# Designing a minibinder against pyridoxal kinase

The target is pyridoxal kinase from Alphaproteobacteria.

Target sequence: MTRVLILSSHVAASRVGGRVAVSAMEARGIDTVFCPTVLLGRHPGHGAPGGGAVPPEQFGSMLEGVAAQGLFAQFDAVLTGYFASAEQVEIAAAAIGEIRKASPHPLIVVDPIIGDHGALYVAEDVAIAIRDQLLPLANIITPNAFELGWLSGREITSPDDFIAAAGAVSPVTFMTSARFGDRFGTAYHSGGHAVLAAHAELDGLPNGTGDFLTAEWLAELLTGAEPGTAFETAARNTLDVALKAREGQMSDLPDIHARQLPLHPDAGIDLQPLND

Starting binder: RMPGLIHLKKLEDDDDDDGGERYRLDVILNILEDEDAEEVVEETKEDIRAVLEHKGFSEEEIEEAVEEFEEAAEEELEKGKRLIDITLRLKKR

The two are predicted to dock like this:
Amino acid sequence: MTRVLILSSHVAASRVGGRVAVSAMEARGIDTVFCPTVLLGRHPGHGAPGGGAVPPEQFGSMLEGVAAQGLFAQFDAVLTGYFASAEQVEIAAAAIGEIRKASPHPLIVVDPIIGDHGALYVAEDVAIAIRDQLLPLANIITPNAFELGWLSGREITSPDDFIAAAGAVSPVTFMTSARFGDRFGTAYHSGGHAVLAAHAELDGLPNGTGDFLTAEWLAELLTGAEPGTAFETAARNTLDVALKAREGQMSDLPDIHARQLPLHPDAGIDLQPLND
Amino acid sequence: RMPGLIHLKKLEDDDDDDGGERYRLDVILNILEDEDAEEVVEETKEDIRAVLEHKGFSEEEIEEAVEEFEEAAEEELEKGKRLIDITLRLKKR
Repeated sequence: MTRVLILSSHVAASRVGGRVAVSAMEARGIDTVFCPTVLLGRHPGHGAPGGGAVPPEQFGSMLEGVAAQGLFAQFDAVLTGYFASAEQVEIAAAAIGEIRKASPHPLIVVDPIIGDHGALYVAEDVAIAIRDQLLPLANIITPNAFELGWLSGREITSPDDFIAAAGAVSPVTFMTSARFGDRFGTAYHSGGHAVLAAHAELDGLPNGTGDFLTAEWLAELLTGAEPGTAFETAARNTLDVALKAREGQMSDLPDIHARQLPLHPDAGIDLQPLND
Repeated sequence: RMPGLIHLKKLEDDDDDDGGERYRLDVILNILEDEDAEEVVEETKEDIRAVLEHKGFSEEEIEEAVEEFEEAAEEELEKGKRLIDITLRLKKR
């Protein structure tokens, strides 16, 4: 049985963060173990969220309970997303270390949720902890363009900048909201190979689109796709569900069955090489 | 720092002519300029052994895969490449 540990946000009223990851993976028959980092009533984009951060001691105790169930020997992947404190990041990194001791080479997917639009929106100590303690453990990272720039210490304005930054940080990188001149989309780098899934920049996208892309890519990989094929499929599926949500004027992603939606080969994605 | 990704996938084989199980092993390496490439390759060989042992490959099958990986990796390093993507096709009896 394919099994994934998810360390991310829980938002009761919205399919975002860890809830999207659970939904996307379980729709594929992937078993999920979800340890929330926050428990919110609604997404902050709708106003005051309610709820709050999971205290670090409780977060650690929850992971100890998962370990006591013998599950640290059974994870095929760990997916991290939003963290509320540097201490949660330290606890997550330690747990990943224990998982690697108990199981050979689970995939470590880090969505480094630290900022956008030129600024951090987490405390700086959280961003530093992600960069220094969590990111070195990652096989795959899924930053936006601001986040990759911050994490790599490189300004990213060209495909060559992206390739250099990605190659320095992780074996596999997705960079969302990539912009190279007139082109916009999600950039992918693996082993020196780089591709842009180019599409029109869409307004009014629902919350959680980035979370869905990350979860969908991981689910594709875990169910048999090669890394590049998994990227292509995840990008197309994400655009399909985003367009459907936009057509319905929905603020949240569609139901758990999103992957059962028709794939649209003409969904407006143009796969463009970024290097040879 | 994690220099690589190792992913083993059992293939669904439409031509199951000898009862063996077929696998794809993806190995992706990012070897930084200040890292010792031979050390990274040796560490990756040990990681591949651990992955294949966990999936029940025999010692002979494991060493064949490790040798194939090493040859492919050394060939890429001789070309001056330090961002490496190797795919192997493996069979488990």

All structures and binding effects described here are computed predictions, not measurements.

## M2P

The binder's loop residue Met2 rests against the target's Arg100, Leu137 and Ala138 and shares a backbone hydrogen bond with its Pro136. How does proline fare here?

The change is predicted to strengthen binding and becomes the running best. Pro2 only grazes the target, but the binder's Pro3 gains contact with target Leu137, and its Ile6 with target His105. A stiffer loop may repay the lost hydrogen bond by positioning these neighbors.

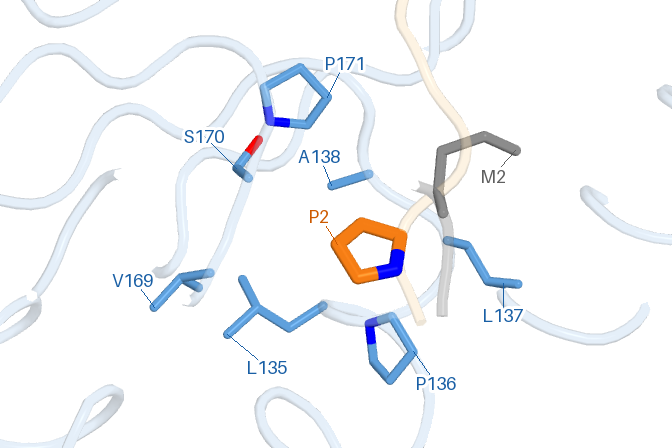
M2P near target Pro136, Leu137 and Ala138, with the old side chain gray, the new one orange and target residues blue. These views use one predicted model apiece and draw its polar contacts as dashes; a bond that most other predictions lack is treated as absent in the text.

## R1G and L5F

Binder Arg1, in the loop, brushes target Pro136, while Leu5, on the first strand, meets target Leu107, Asn139 and Ile140. What do glycine and phenylalanine do in their places?

The pair is computed to be favorable and is carried forward. Gly1 has no steady partner, but Phe5 keeps leucine's contacts and adds target Pro171, Val172, Leu221 and Pro227. Binder Pro2 also settles against that Pro171. The ring probably fills this hydrophobic patch better, though its effect is not isolated.

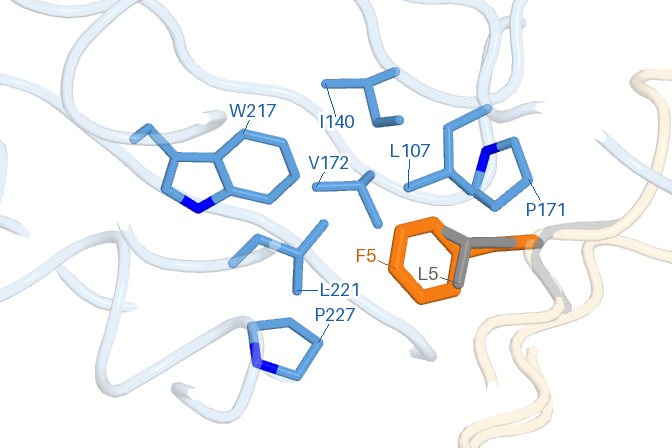
L5F among target Leu107, Ile140, Val172 and Leu221.

## R24A and A50L

Arg24, on the binder's second strand, hydrogen-bonds to the backbone of target Gly224 and Ala225 and leans on Glu226. Ala50, in the binder's first helix, skims target Pro104. What follows when the first shrinks and the second grows?

Predicted binding weakens sharply. Ala24 has no stable contact, and Leu50 adds none. Binder His7 loses target Leu107, and binder Lys9 its hydrogen bond to the backbone of target Leu222. Arginine may anchor this edge of the interface.

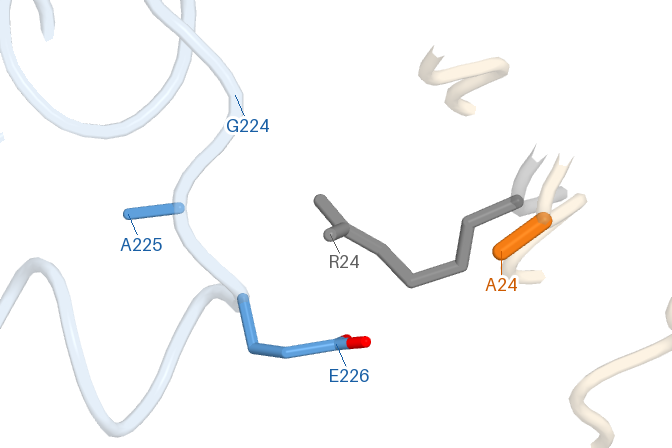
R24A beside target Gly224, Ala225 and Glu226.

## A50F and D85N

Binder Ala50 hardly reaches target Pro104, and Asp85, on the third strand, only grazes target Ser190 and Gly191. How do phenylalanine and asparagine compare?

This variant is far inferior by the score. It has no reliable placement on the target, so contacts cannot say which change is responsible.

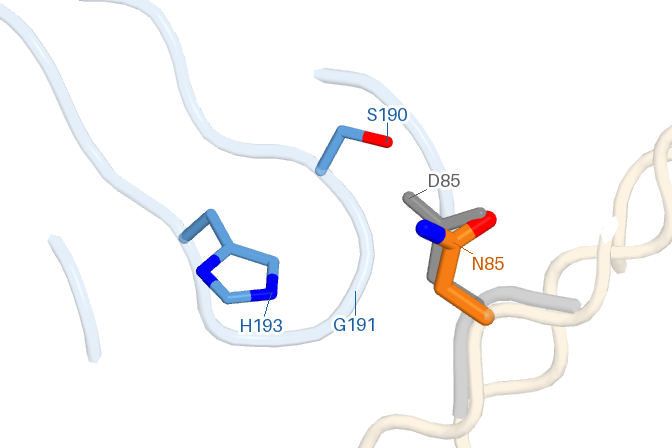
D85N laid onto the earlier design's pose, near target Ser190 and Gly191.

## P2F and D85L

Binder Pro2 now lies against target Val169, Ser170 and Pro171, while binder Asp85 skims target Ser190 and Gly191. What happens with phenylalanine and leucine there?

Together they are predicted to be severely damaging, and no dependable bound arrangement emerges. Lost loop rigidity or the lost charge could contribute.

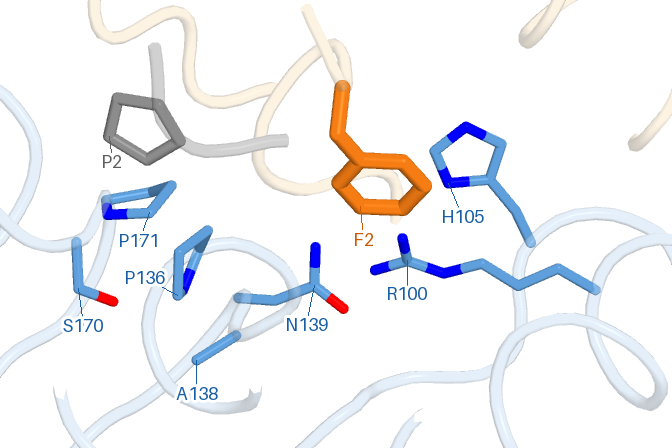
P2F superimposed on the earlier design's pose, near target Pro136, Ser170 and Pro171.

## I6T, H7E and R24M

On the binder's strands, Ile6 touches target His105, His7 touches target Leu107 and Leu221, and Arg24 bonds to the backbone of target Gly224 and Ala225. What comes of replacing all three?

The combination is computed to be strongly unfavorable, and its binding mode is uncertain. Methionine cannot supply arginine's side-chain hydrogen bonds, and glutamate would put a charge beside two leucines; either might be costly.

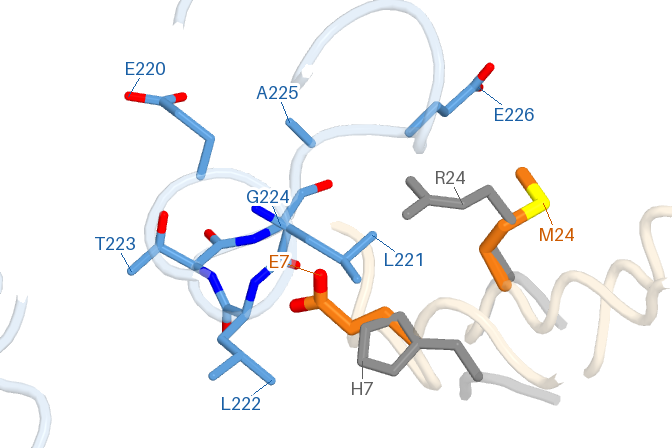
R24M and H7E laid onto the earlier design's pose, beside target Leu221, Gly224 and Ala225.

## I6Y, D26K and I84H

Binder Ile6 contacts target His105. Asp26 and Ile84, on the binder's second and third strands, brush target Pro227 and Gly191, respectively. How do tyrosine, lysine and histidine fare?

They are predicted to weaken binding greatly. Tyr6 keeps its target partner, Lys26 engages Pro227 more fully, and His84 stays marginal. However, binder Phe5 loses target Asn139, and binder His7 loses both target leucines, suggesting that the first strand sits less well.

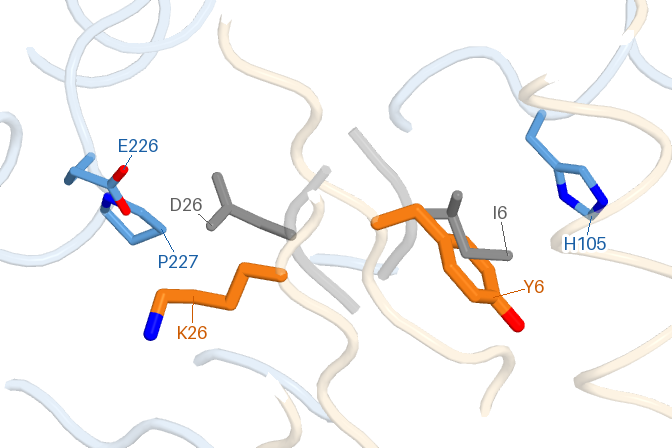
D26K and I6Y with target His105, Glu226 and Pro227.

## D85N

Binder Asp85 makes only glancing contact with target Ser190 and Gly191. What does swapping it for its neutral amide do alone?

On this running best, the change is predicted to be highly damaging, leaving no trustworthy model of the complex. Such faint contacts do not explain so large an effect.

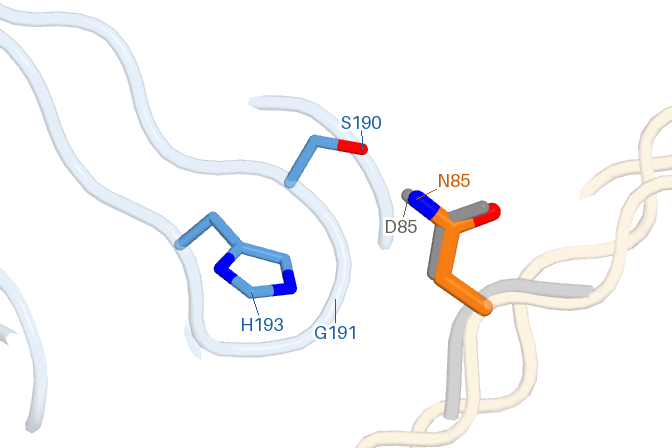
D85N overlaid on the earlier design's pose, with target Ser190, Gly191 and His193.

## P3Q and D26Q

In the binder's loop, Pro3 rests on target Leu137 and Ala138, and its backbone hydrogen-bonds to target Asn139. Binder Asp26 grazes target Pro227. What if both become glutamine?

By the score, the result is far inferior, and the binder cannot be placed with confidence. Removing proline may loosen the loop, but D26Q could also matter.

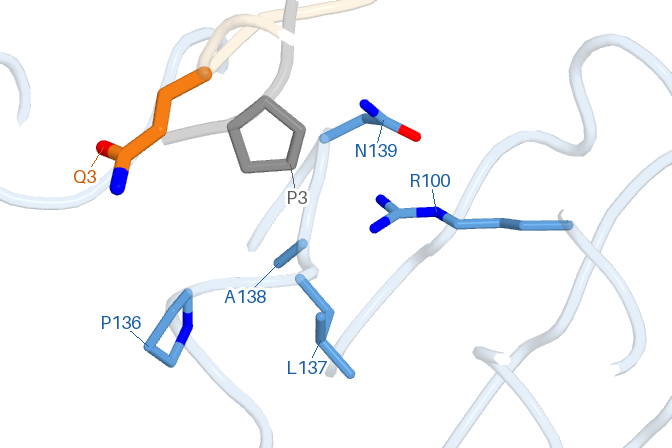
P3Q near target Leu137, Ala138 and Asn139.

## L83M

Leu83, on the binder's third strand, lies over target Gly191 and Gly192. How does methionine compare?

It is predicted to be tolerated, with essentially no difference, so the running best keeps leucine. Met83 covers the same glycines, while binder Pro3 gains target Pro136 and binder Pro2 loses target Pro171. Either nonpolar side chain seems able to cover this stretch of backbone.

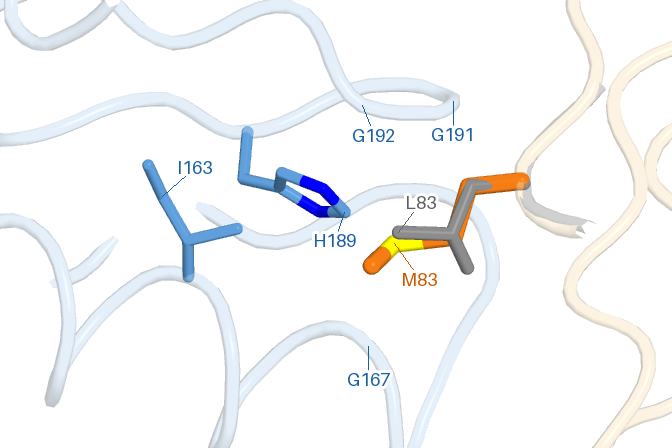
L83M beside target Gly191 and Gly192.

## I6Y

Ile6, on the binder's first strand, sits against target His105. What does tyrosine do as the only change?

It is computed to be very unfavorable. Tyr6 still meets His105, binder Arg24 gains a salt bridge to target Glu226, and binder Asn30 reaches target Pro171. Yet binder Arg89 loses its salt bridge to that glutamate, and binder Pro3 its backbone hydrogen bond to target Asn139. Beta-branched isoleucine may hold the strand and adjoining loop in better alignment.

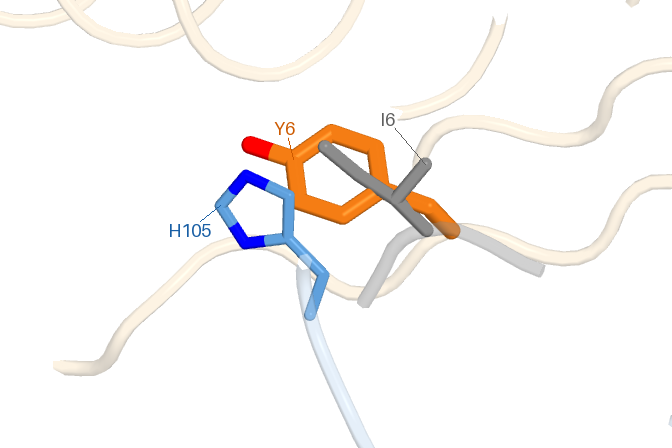
I6Y next to target His105.

## G4P

The backbone of Gly4, in the binder's loop, hydrogen-bonds to target Asn139. What happens when the most flexible residue gives way to the most constrained?

Proline is predicted to be advantageous and joins the running best. The hydrogen bond remains and no contacts are added, so the benefit may come from preorganizing the loop in its bound shape.

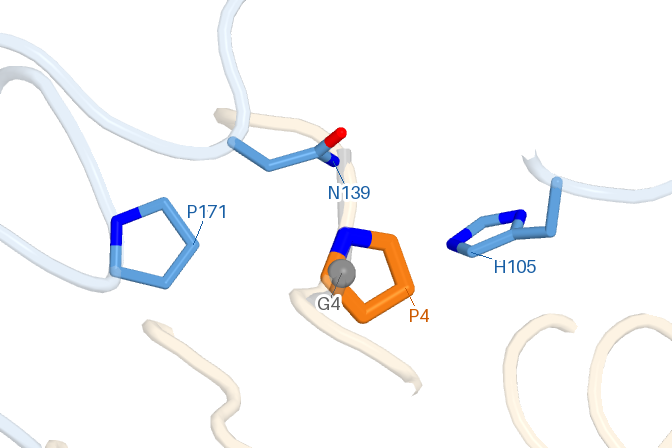
G4P with target His105, Asn139 and Pro171.

## F5W, K9R and R24V

Binder Phe5 occupies the patch around target Ile140, Lys9 on the same strand touches target Gly224, and binder Arg24 bonds to the nearby target backbone. How do tryptophan, arginine and valine perform?

Modelled binding weakens drastically, with no convincing docked structure. Tryptophan may be too large for the patch, and valine cannot reproduce Arg24's hydrogen bonds, but the three effects cannot be separated.

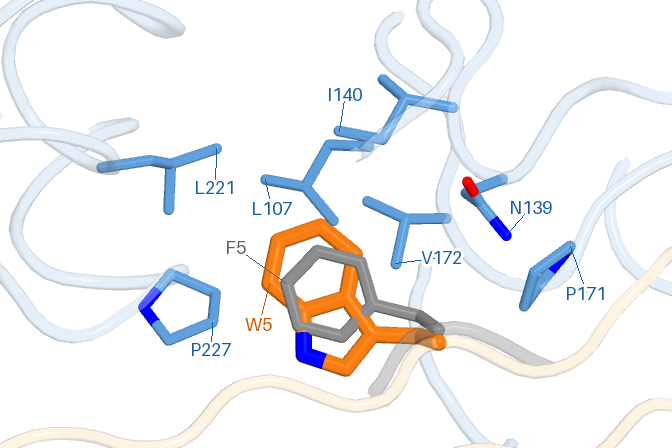
F5W among target Leu107, Ile140, Val172 and Leu221.

## K9I, H54F and D85N

Binder Lys9 touches target Gly224, His54 in the binder's first helix meets target Pro104, and binder Asp85 now hydrogen-bonds to target Ser190. What do isoleucine, phenylalanine and asparagine bring?

The variant is superior by the score, and all three changes are kept. Ile9 retains Gly224, Phe54 spreads across target Ser103, Pro104 and His105, and Asn85 only grazes target Ser190 and Gly191. Binder His7 gains a hydrogen bond to the backbone of target Leu221, and binder Asn30 and Ala50 gain target Pro171 and Pro104, respectively. Binder Ile6 and Asp47 no longer pack against target His105.

Broader nonpolar packing may explain the gain. Since D85N alone is damaging in an earlier design, its cost apparently depends on context or is outweighed here.

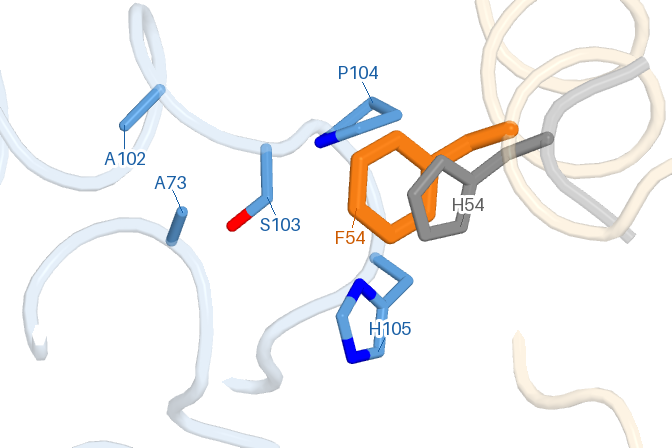
H54F beside target Ser103, Pro104 and His105.

## F5S, I9N and K55S

Binder Phe5 fills the hydrophobic patch, Ile9 meets target Gly224, and the binder's helical Lys55 lies against target His105. What is the effect of small polar replacements?

They are predicted to be severely damaging, and the binder's position becomes uncertain. Serine would leave the patch largely uncovered, a plausible cause, although the other changes may contribute.

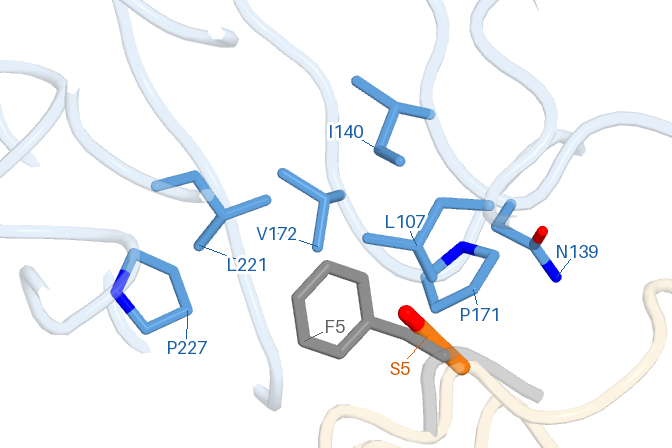
F5S laid onto the earlier design's pose, among target Leu107, Ile140 and Leu221.

## The final design and what the target favors

The overall best carries R1G, M2P, G4P, L5F, K9I, H54F and D85N. It is far superior to the start by the score, with a confidently predicted interface.

Final binder: GPPPFIHLIKLEDDDDDDGGERYRLDVILNILEDEDAEEVVEETKEDIRAVLEFKGFSEEEIEEAVEEFEEAAEEELEKGKRLINITLRLKKR

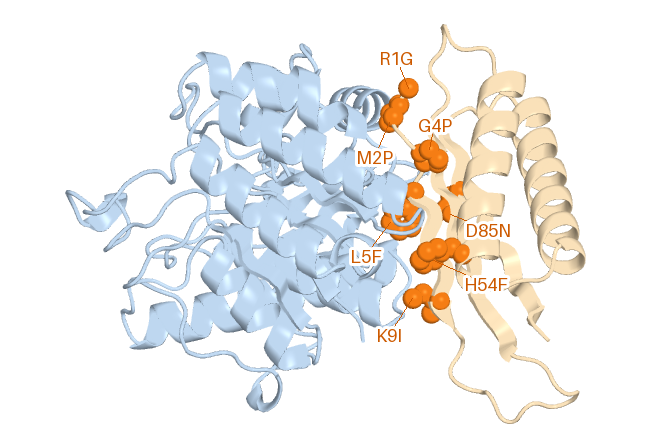
The final complex, with the target pale blue, the binder pale orange and side chains that differ from the start as orange spheres.

The predictions favor prolines at binder positions 2 to 4, with a backbone hydrogen bond to target Asn139, followed by Phe5 in the patch around target Leu107, Ile140 and Leu221. They also favor keeping binder Ile6, His7 against the target leucines, and Arg24 as a hydrogen-bond donor to the target backbone. Binder Phe54 over target Pro104 and binder Ile9 beside target Gly224 succeed as part of a group, while binder position 83 accepts leucine or methionine.

The predictions disfavor tyrosine at binder position 6 and D85N made alone. Variants that replace Pro2, Pro3, Phe5, His7, Arg24 or Asp26 also fare badly, though each carries other changes, so individual blame remains uncertain.